# Design review of a nanobody against a DUF488 domain-containing protein

Target, a DUF488 domain-containing protein (possibly one domain of it): MRIKRVYEDPAKADGHRILVDRIWPRGLTKADAAVDEWLKDVGPSTELRRWFGHDPARFGEFARRYRAELDGSDAFARLRAVRDEHRVVTLVYSARDTEHNQAVVLRDLLG

Starting nanobody, numbered sequentially along the chain: QVQLQESGGGLVQAGGSLRLSCAASGNTSSLNLMGWYRQAPGKEREFVAAIMRYGTTSYADSVKGRFTISRDNAKNTVYLQMNSLKPEDTAVYYCASLFTDYWGQGTQVTVSS

Here is the predicted structure of the unmutated complex.
Amino acid sequence: MRIKRVYEDPAKADGHRILVDRIWPRGLTKADAAVDEWLKDVGPSTELRRWFGHDPARFGEFARRYRAELDGSDAFARLRAVRDEHRVVTLVYSARDTEHNQAVVLRDLLG
Amino acid sequence: QVQLQESGGGLVQAGGSLRLSCAASGNTSSLNLMGWYRQAPGKEREFVAAIMRYGTTSYADSVKGRFTISRDNAKNTVYLQMNSLKPEDTAVYYCASLFTDYWGQGTQVTVSS
Repeated sequence: MRIKRVYEDPAKADGHRILVDRIWPRGLTKADAAVDEWLKDVGPSTELRRWFGHDPARFGEFARRYRAELDGSDAFARLRAVRDEHRVVTLVYSARDTEHNQAVVLRDLLG
Repeated sequence: QVQLQESGGGLVQAGGSLRLSCAASGNTSSLNLMGWYRQAPGKEREFVAAIMRYGTTSYADSVKGRFTISRDNAKNTVYLQMNSLKPEDTAVYYCASLFTDYWGQGTQVTVSS
């Protein structure tokens, strides 16, 4: 499973592209994003995003709380199913910090 | 079913260094998010550093630039290199497996002025 910023150019090697942001990325049309699926409900809750504020010092606790949000969710079950249905899956996200975001957590959970 | 064992604590003068180790045993296949926390007498346990399986790290502001977390997945061991130690770093340091909420017994670090 791969991760990539949604603002980078789409590539054939990306395979099945899944957007994991809760809010649609600003400044992108559907055509430009080239996502095969938008799983907005797999994204962290509004409350968790606001608390995290993209602060790298909070990322460990963010990941712990985010895992708890994903446990038992239909959205995470859907993401697991899509992973099993495709040879290559790329999770796409809008965050500027490429190391401290929800897609990093999802890739770590799903391998 | 994970056992975490910390080591490497001790007494050190301000400005000195220590390296903490956390060896994990048991069902280690679930060790994705590992971290270090610390607790000083009379204070709440506070976050120090975390590391994900693939190497992404996170640090509390109070230790950033002085402490380095690392891991050796083949040995199921997590490390905390602590440099430029200050008296306020004095605490019991706990290793944790945060997705499974499993904690070690802690190791004392004491930094004298």

All structures and binding effects described here were computed, not measured.

## 1. M52->F

This CDR2 substitution was predicted to be neutral, and the starting design remained the template, the best design so far. M52 had packed against target F59, V105 and D108; phenylalanine kept those partners and added A63. Meanwhile, binder L33 lost its packing on target A63 and R64, and hydrogen bonding to target D108 shifted partly from binder N32 to R53. Gains and losses may have cancelled.

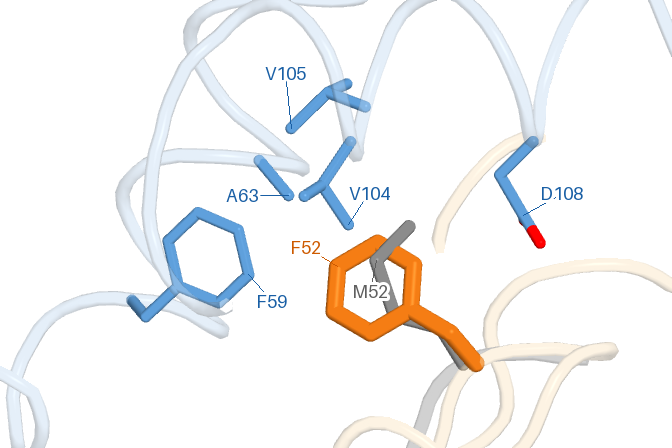
M52->F is shown with the old side chain in gray, the new one in orange, and target F59, A63, V105 and D108 in blue. Each close-up shows one of several predicted models, with close polar atoms joined by dashes; the description keeps to bonds found in a majority of the models.

## 2. L33->Y

Tyrosine at this CDR1 position was predicted to be deleterious. Leucine had rested against the target's helical residues A63 and R64, whereas the variant could not be placed reliably. A larger, more rigid side chain may have been hard to accommodate beside that helix.

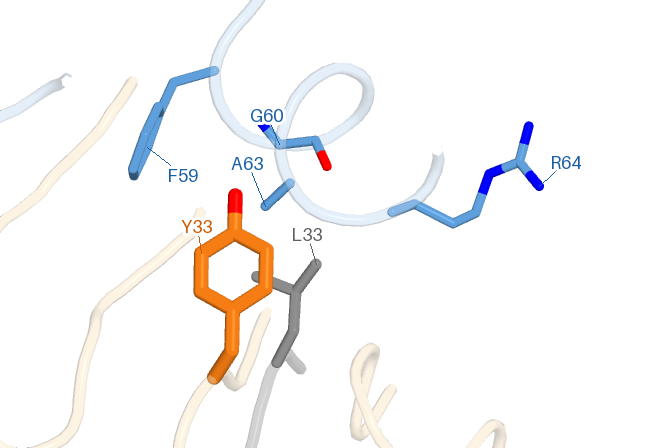
L33->Y is shown beside target F59, G60, A63 and R64.

## 3. M52->W

The prediction for tryptophan was strongly damaging. No dependable binding geometry emerged to replace methionine's packing on target F59, V105 and D108. Since phenylalanine had been tolerated, the fused indole rings probably exceeded the available space.

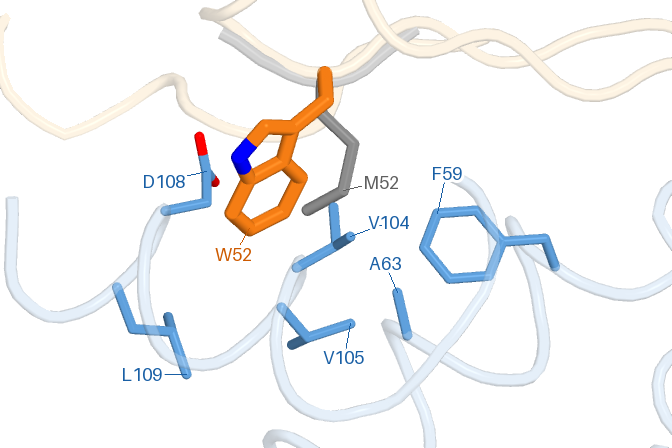
M52->W is overlaid on the template's pose, among target F59, A63, V105 and D108.

## 4. S58->A/D101->N

Together, these substitutions were predicted to be beneficial, and both entered the template. In CDR2, S58 had hydrogen-bonded to the backbone of target P56 and A57. Alanine gave up those bonds but still packed on target F59, a suitable partner for a methyl group. Binder position 101, in CDR3, lost its negative charge and had no persistent target contact before or after.

Elsewhere, binder R53 gained a hydrogen bond to the backbone of target D108, while binder L33 loosened from target A63 and R64. Neither substitution was tested alone, so the benefit could not be assigned to either.

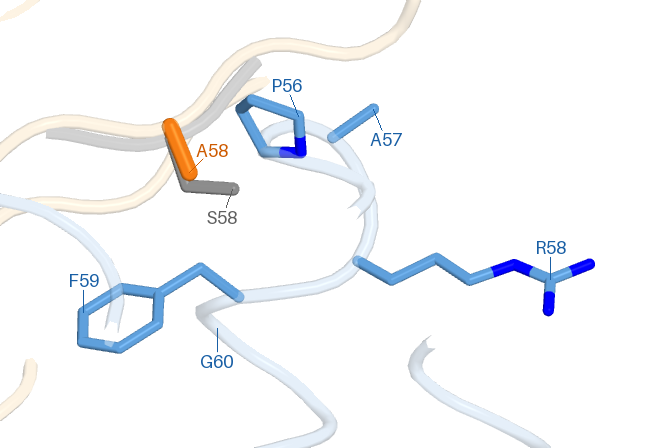
S58->A is shown next to target P56, A57 and F59.

## 5. T56->N

Asparagine at this CDR2 position was predicted to be highly deleterious. In the new template, T56 lay against target E99 and V104, but the variant's placement was uncertain. Threonine offers a methyl group and a hydroxyl on a compact branch, which may have suited these nonpolar and acidic neighbors better than an amide did.

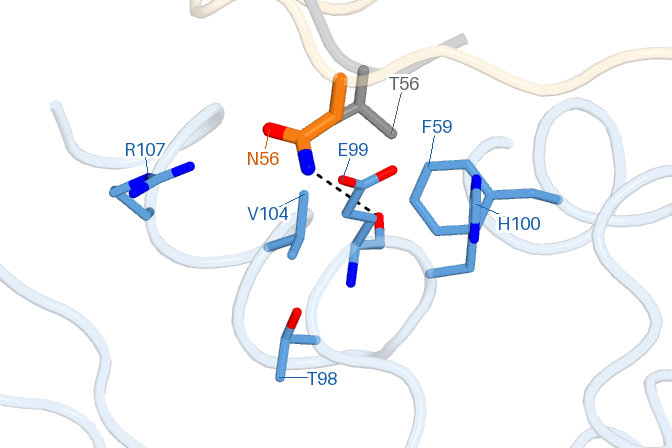
T56->N is shown with target F59, E99, H100 and V104.

## 6. M52->Q

A severely damaging effect was predicted for glutamine. Methionine's contacts with target F59 and D108 gave way to a complex too uncertain to interpret. The two side chains are similar in length, so polarity beside the target's F59 ring was a likelier problem than size.

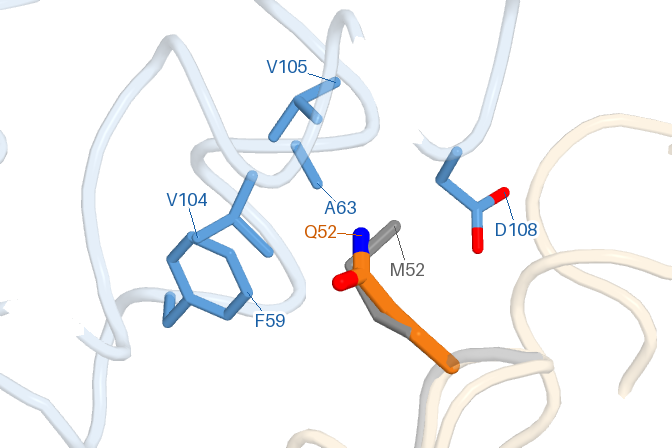
M52->Q is superimposed on the template's pose, near target F59, A63, V105 and D108.

## 7. Y59->F/F99->L

This pair was predicted to be deleterious. Binder Y59, in CDR2, had only grazed target A57. Binder F99, in CDR3, had packed against target A63, R64, R67 and L109, with a hydrogen bond from its backbone to R67. The variant had no reliable pose. Losing the broad aromatic face at position 99 was a plausible cause, although removal of the Y59 hydroxyl could also have contributed.

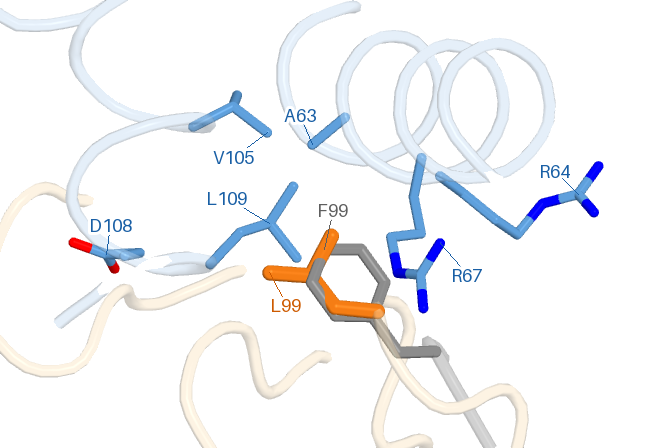
F99->L is shown among target A63, R64, R67 and L109.

## 8. M52->F/A58->N

The combination was predicted to be strongly damaging. Both original side chains had packed on target F59, and neither replacement could be positioned with confidence. The neutral result for M52->F in variant 1 cast suspicion on the larger, polar asparagine, but the template had since changed and A58->N was not isolated.

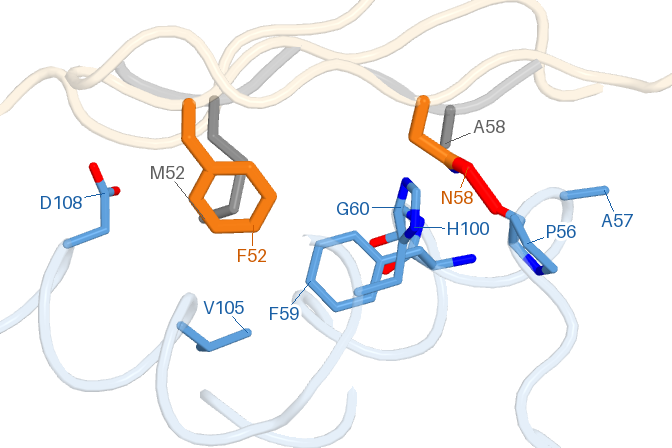
M52->F/A58->N is shown with target P56, A57, F59, V105 and D108.

## 9. Y54->N

Replacing this CDR2 tyrosine with asparagine was predicted to be highly deleterious. Y54 had lain against target R107 and D108, and the variant yielded no trustworthy arrangement. A short amide probably could not reproduce the way the phenolic ring covered this charged stretch of helix.

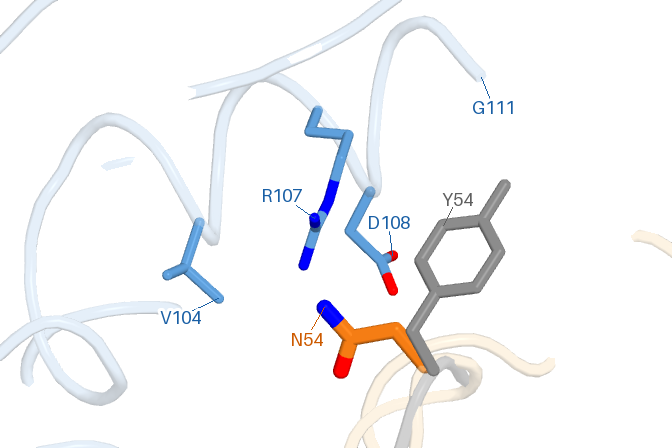
Y54->N is laid onto the template's pose, beside target V104, R107, D108 and G111.

## 10. T56->F

Phenylalanine at position 56 was predicted to be severely damaging. Threonine's packing on target E99 and V104 had no clear counterpart, because the variant's pose was unresolved. Taken with T56->N, this suggested a need for threonine's small, branched shape that hydrophobic bulk could not meet.

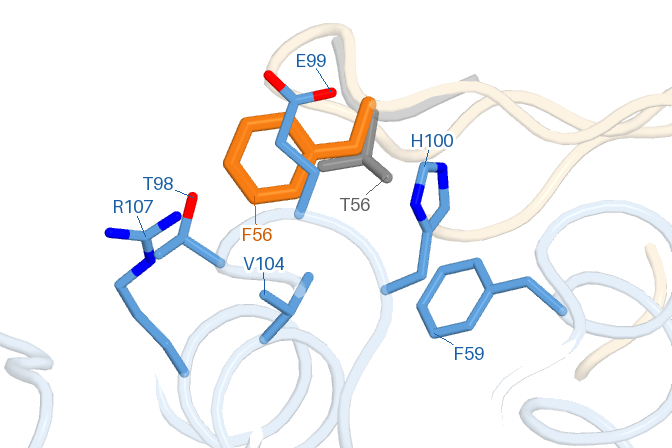
T56->F is shown near target F59, E99, H100 and V104.

## 11. Y59->M

Methionine here was predicted to be deleterious. Binder Y59 had made only glancing contact with target A57, yet the variant could not be placed dependably. The contacts did not explain this result.

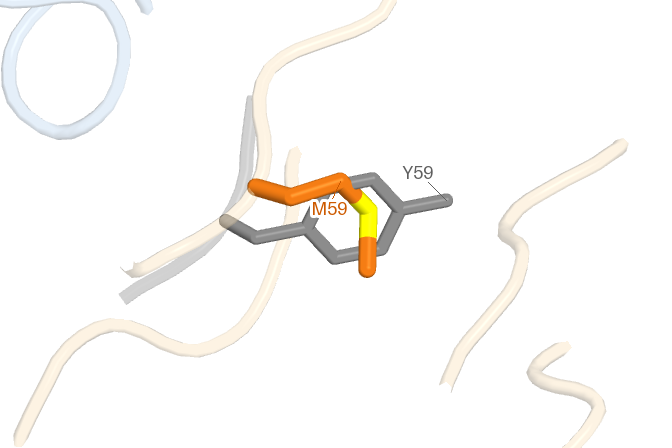
Y59->M is shown with no target residue close enough to be drawn.

## 12. N32->H/A58->I

A strongly deleterious effect was predicted for this pair. In CDR1, N32 had packed on target D108 and hydrogen-bonded to its side chain and backbone, while binder A58 had rested on target F59. The modelled complex was too uncertain to show new contacts. Histidine may have disturbed the hydrogen-bond geometry, or isoleucine may have crowded the target's ring; the effects could not be separated.

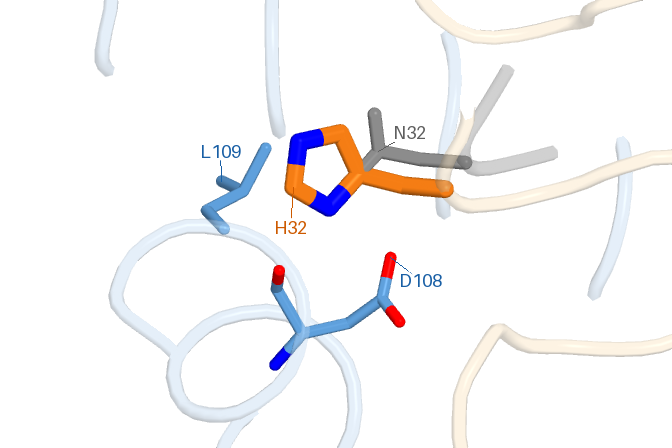
N32->H is shown beside target D108 and L109.

## 13. F99->Y

Adding a hydroxyl to this CDR3 ring was predicted to be advantageous, and Y99 was carried forward. Tyrosine preserved the packing on target A63, R64, R67 and L109, although the backbone hydrogen bond to R67 disappeared. Binder N32 also lost its bond to the side chain of target D108, and binder T56 its packing on target E99. A polar ring tip may have suited the charged surroundings, but the contact changes did not account for the gain.

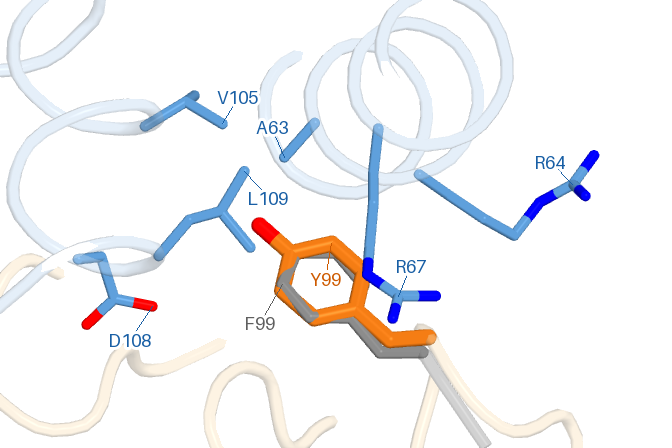
F99->Y is shown among target A63, R64, R67, D108 and L109.

## 14. L33->A

Shortening this CDR1 side chain was predicted to be strongly beneficial, and the variant became the template. By this stage, L33 only brushed target G60, A63 and R64, and alanine made just a marginal contact with target D108.

The larger changes lay elsewhere. Binder F47, in the framework, gained packing on target G60, binder R53 on target D108, and binder Y54 on target R107. Binder M52 drew away from target V105 and D108, and binder T56 from target V104. Removing a poorly engaged side chain may have let the nanobody settle differently against the helices, a reading consistent with the predicted penalty for the bulkier L33->Y.

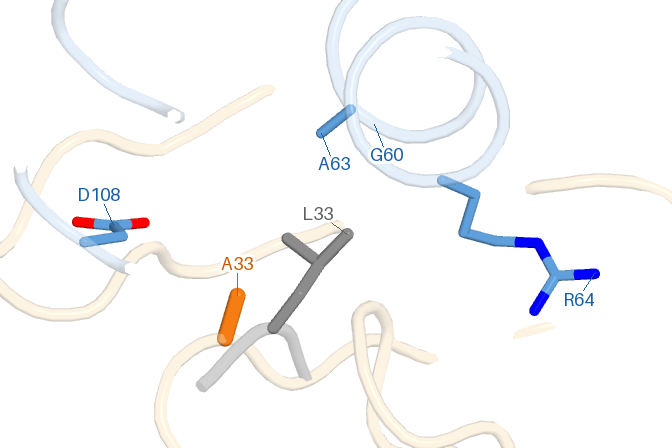
L33->A is shown with target G60, A63, R64 and D108.

## 15. Y54->F

Removing the hydroxyl was predicted to be highly damaging. Y54 had packed on target R107; phenylalanine also reached target D108 and G111, and binder T56 regained target V104. However, binder R53 lost its packing on target D108 and its hydrogen bond to that residue's backbone. The tyrosine may have helped hold CDR2 in an arrangement that kept R53 engaged, which wider ring contact apparently could not replace.

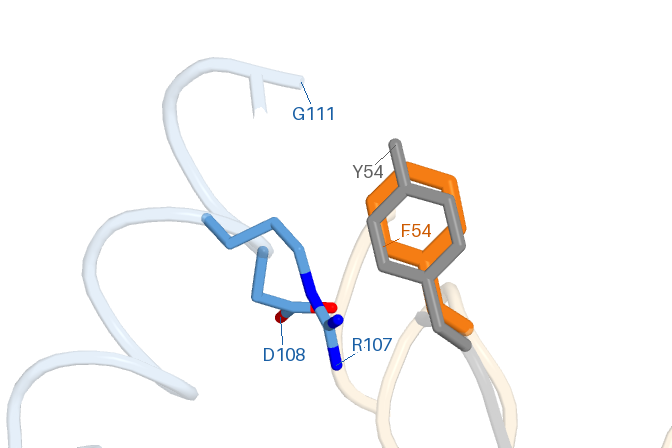
Y54->F is shown against target R107, D108 and G111.

## 16. M52->F

On the current template, phenylalanine was predicted to be beneficial, and it was retained. Methionine had been packing only on target F59, whereas the ring also reached target A63 and D108, with no losses elsewhere. The same substitution had been neutral in variant 1, where it came at the expense of binder L33's packing. The smaller A33 may have made room for it, though other substitutions also separated the two backgrounds.

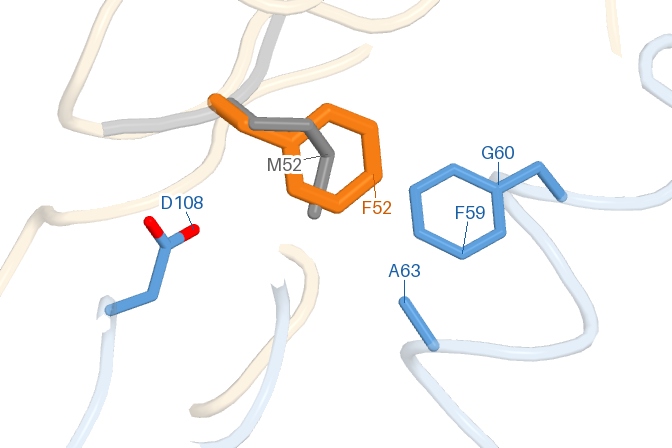
M52->F is shown beside target F59, G60, A63 and D108.

## 17. F52->Y/Y99->F

This exchange was predicted to be severely deleterious. In the template, F52 packed on target F59, A63 and D108. Binder Y99 contacted target A63, R67, V105, D108 and L109, and by now also hydrogen-bonded to D108. The variant gave no credible pose. A hydroxyl may have been unwelcome at position 52, missed at position 99, or both.

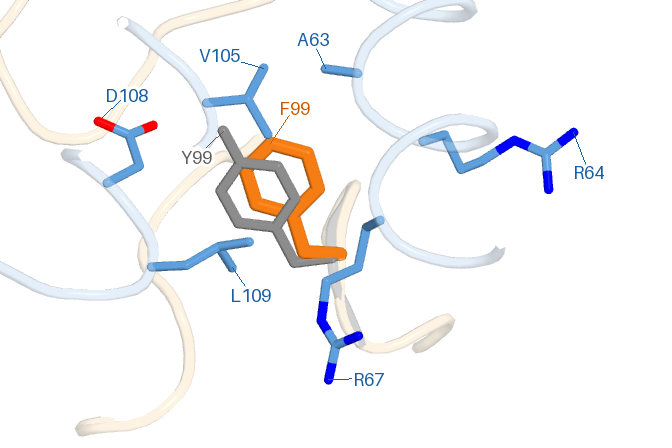
Y99->F is overlaid on the template's pose, among target A63, R67, V105, D108 and L109.

## 18. Y54->V/T57->I

These CDR2 substitutions were predicted to be damaging and were not kept. Valine preserved tyrosine's packing on target R107 and added packing and a backbone hydrogen bond to target D108. Isoleucine only skimmed target H100, to which the T57 backbone had hydrogen-bonded. Binder T56 lost its packing and hydrogen bond with target E99, while framework Y37 gained a bond to target R64. Loosening from the target's E99–H100 loop may have outweighed the gains, but neither substitution could be blamed alone.

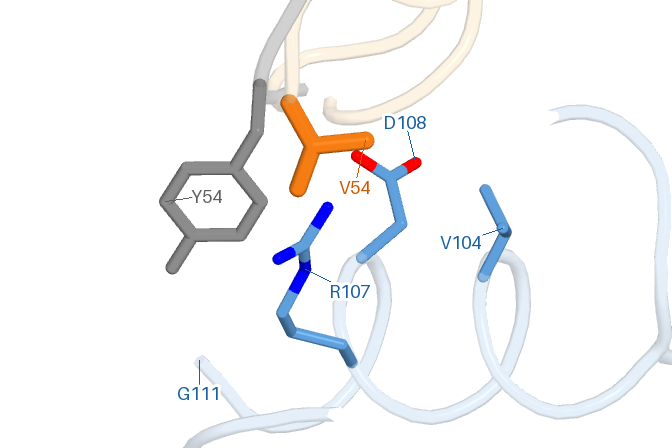
Y54->V is shown with target V104, R107, D108 and G111.

## The best design and what the target favored

Variant 16 was the best design overall. It carried L33->A/M52->F/S58->A/F99->Y/D101->N, a set predicted to be strongly advantageous relative to the start, and its interface was modelled with confidence.

Final nanobody: QVQLQESGGGLVQAGGSLRLSCAASGNTSSLNAMGWYRQAPGKEREFVAAIFRYGTTAYADSVKGRFTISRDNAKNTVYLQMNSLKPEDTAVYYCASLYTNYWGQGTQVTVSS

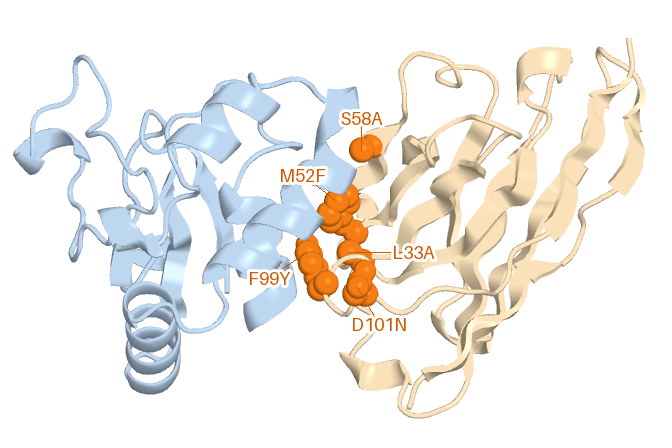
The whole final complex is shown with the target in pale blue, the binder in pale orange, and side chains that differ from the start as orange spheres.

The predictions favored aromatic packing across the target's helices, with small side chains nearby. Binder F52 covered target F59, A63 and D108, while binder Y99 spanned target A63, R67, V105 and L109 and hydrogen-bonded to D108. Alanine was preferred at binder position 33. It also suited position 58, although its benefit there was seen only alongside D101->N.

The favored polar contacts centered on target D108, also engaged by binder N32 and R53, and on the target's E99–H100 loop, held by binder T56 and the T57 backbone. Tyrosine was the preferred residue at binder position 54, against target R107. Binder Y37 bonded to target E61, and binder F47 and L98 lay on target G60, but these positions were never varied. Nor was binder D61, which remained near the like-charged target D55.

In the binder, the predictions argued against tyrosine at 33, tryptophan or glutamine at 52, asparagine or phenylalanine at either 54 or 56, and methionine at 59. Larger residues at 58, histidine at 32, tyrosine at 52, valine at 54, isoleucine at 57, phenylalanine at 59 and leucine at 99 were disfavored only in pairs, so the case against each was weaker.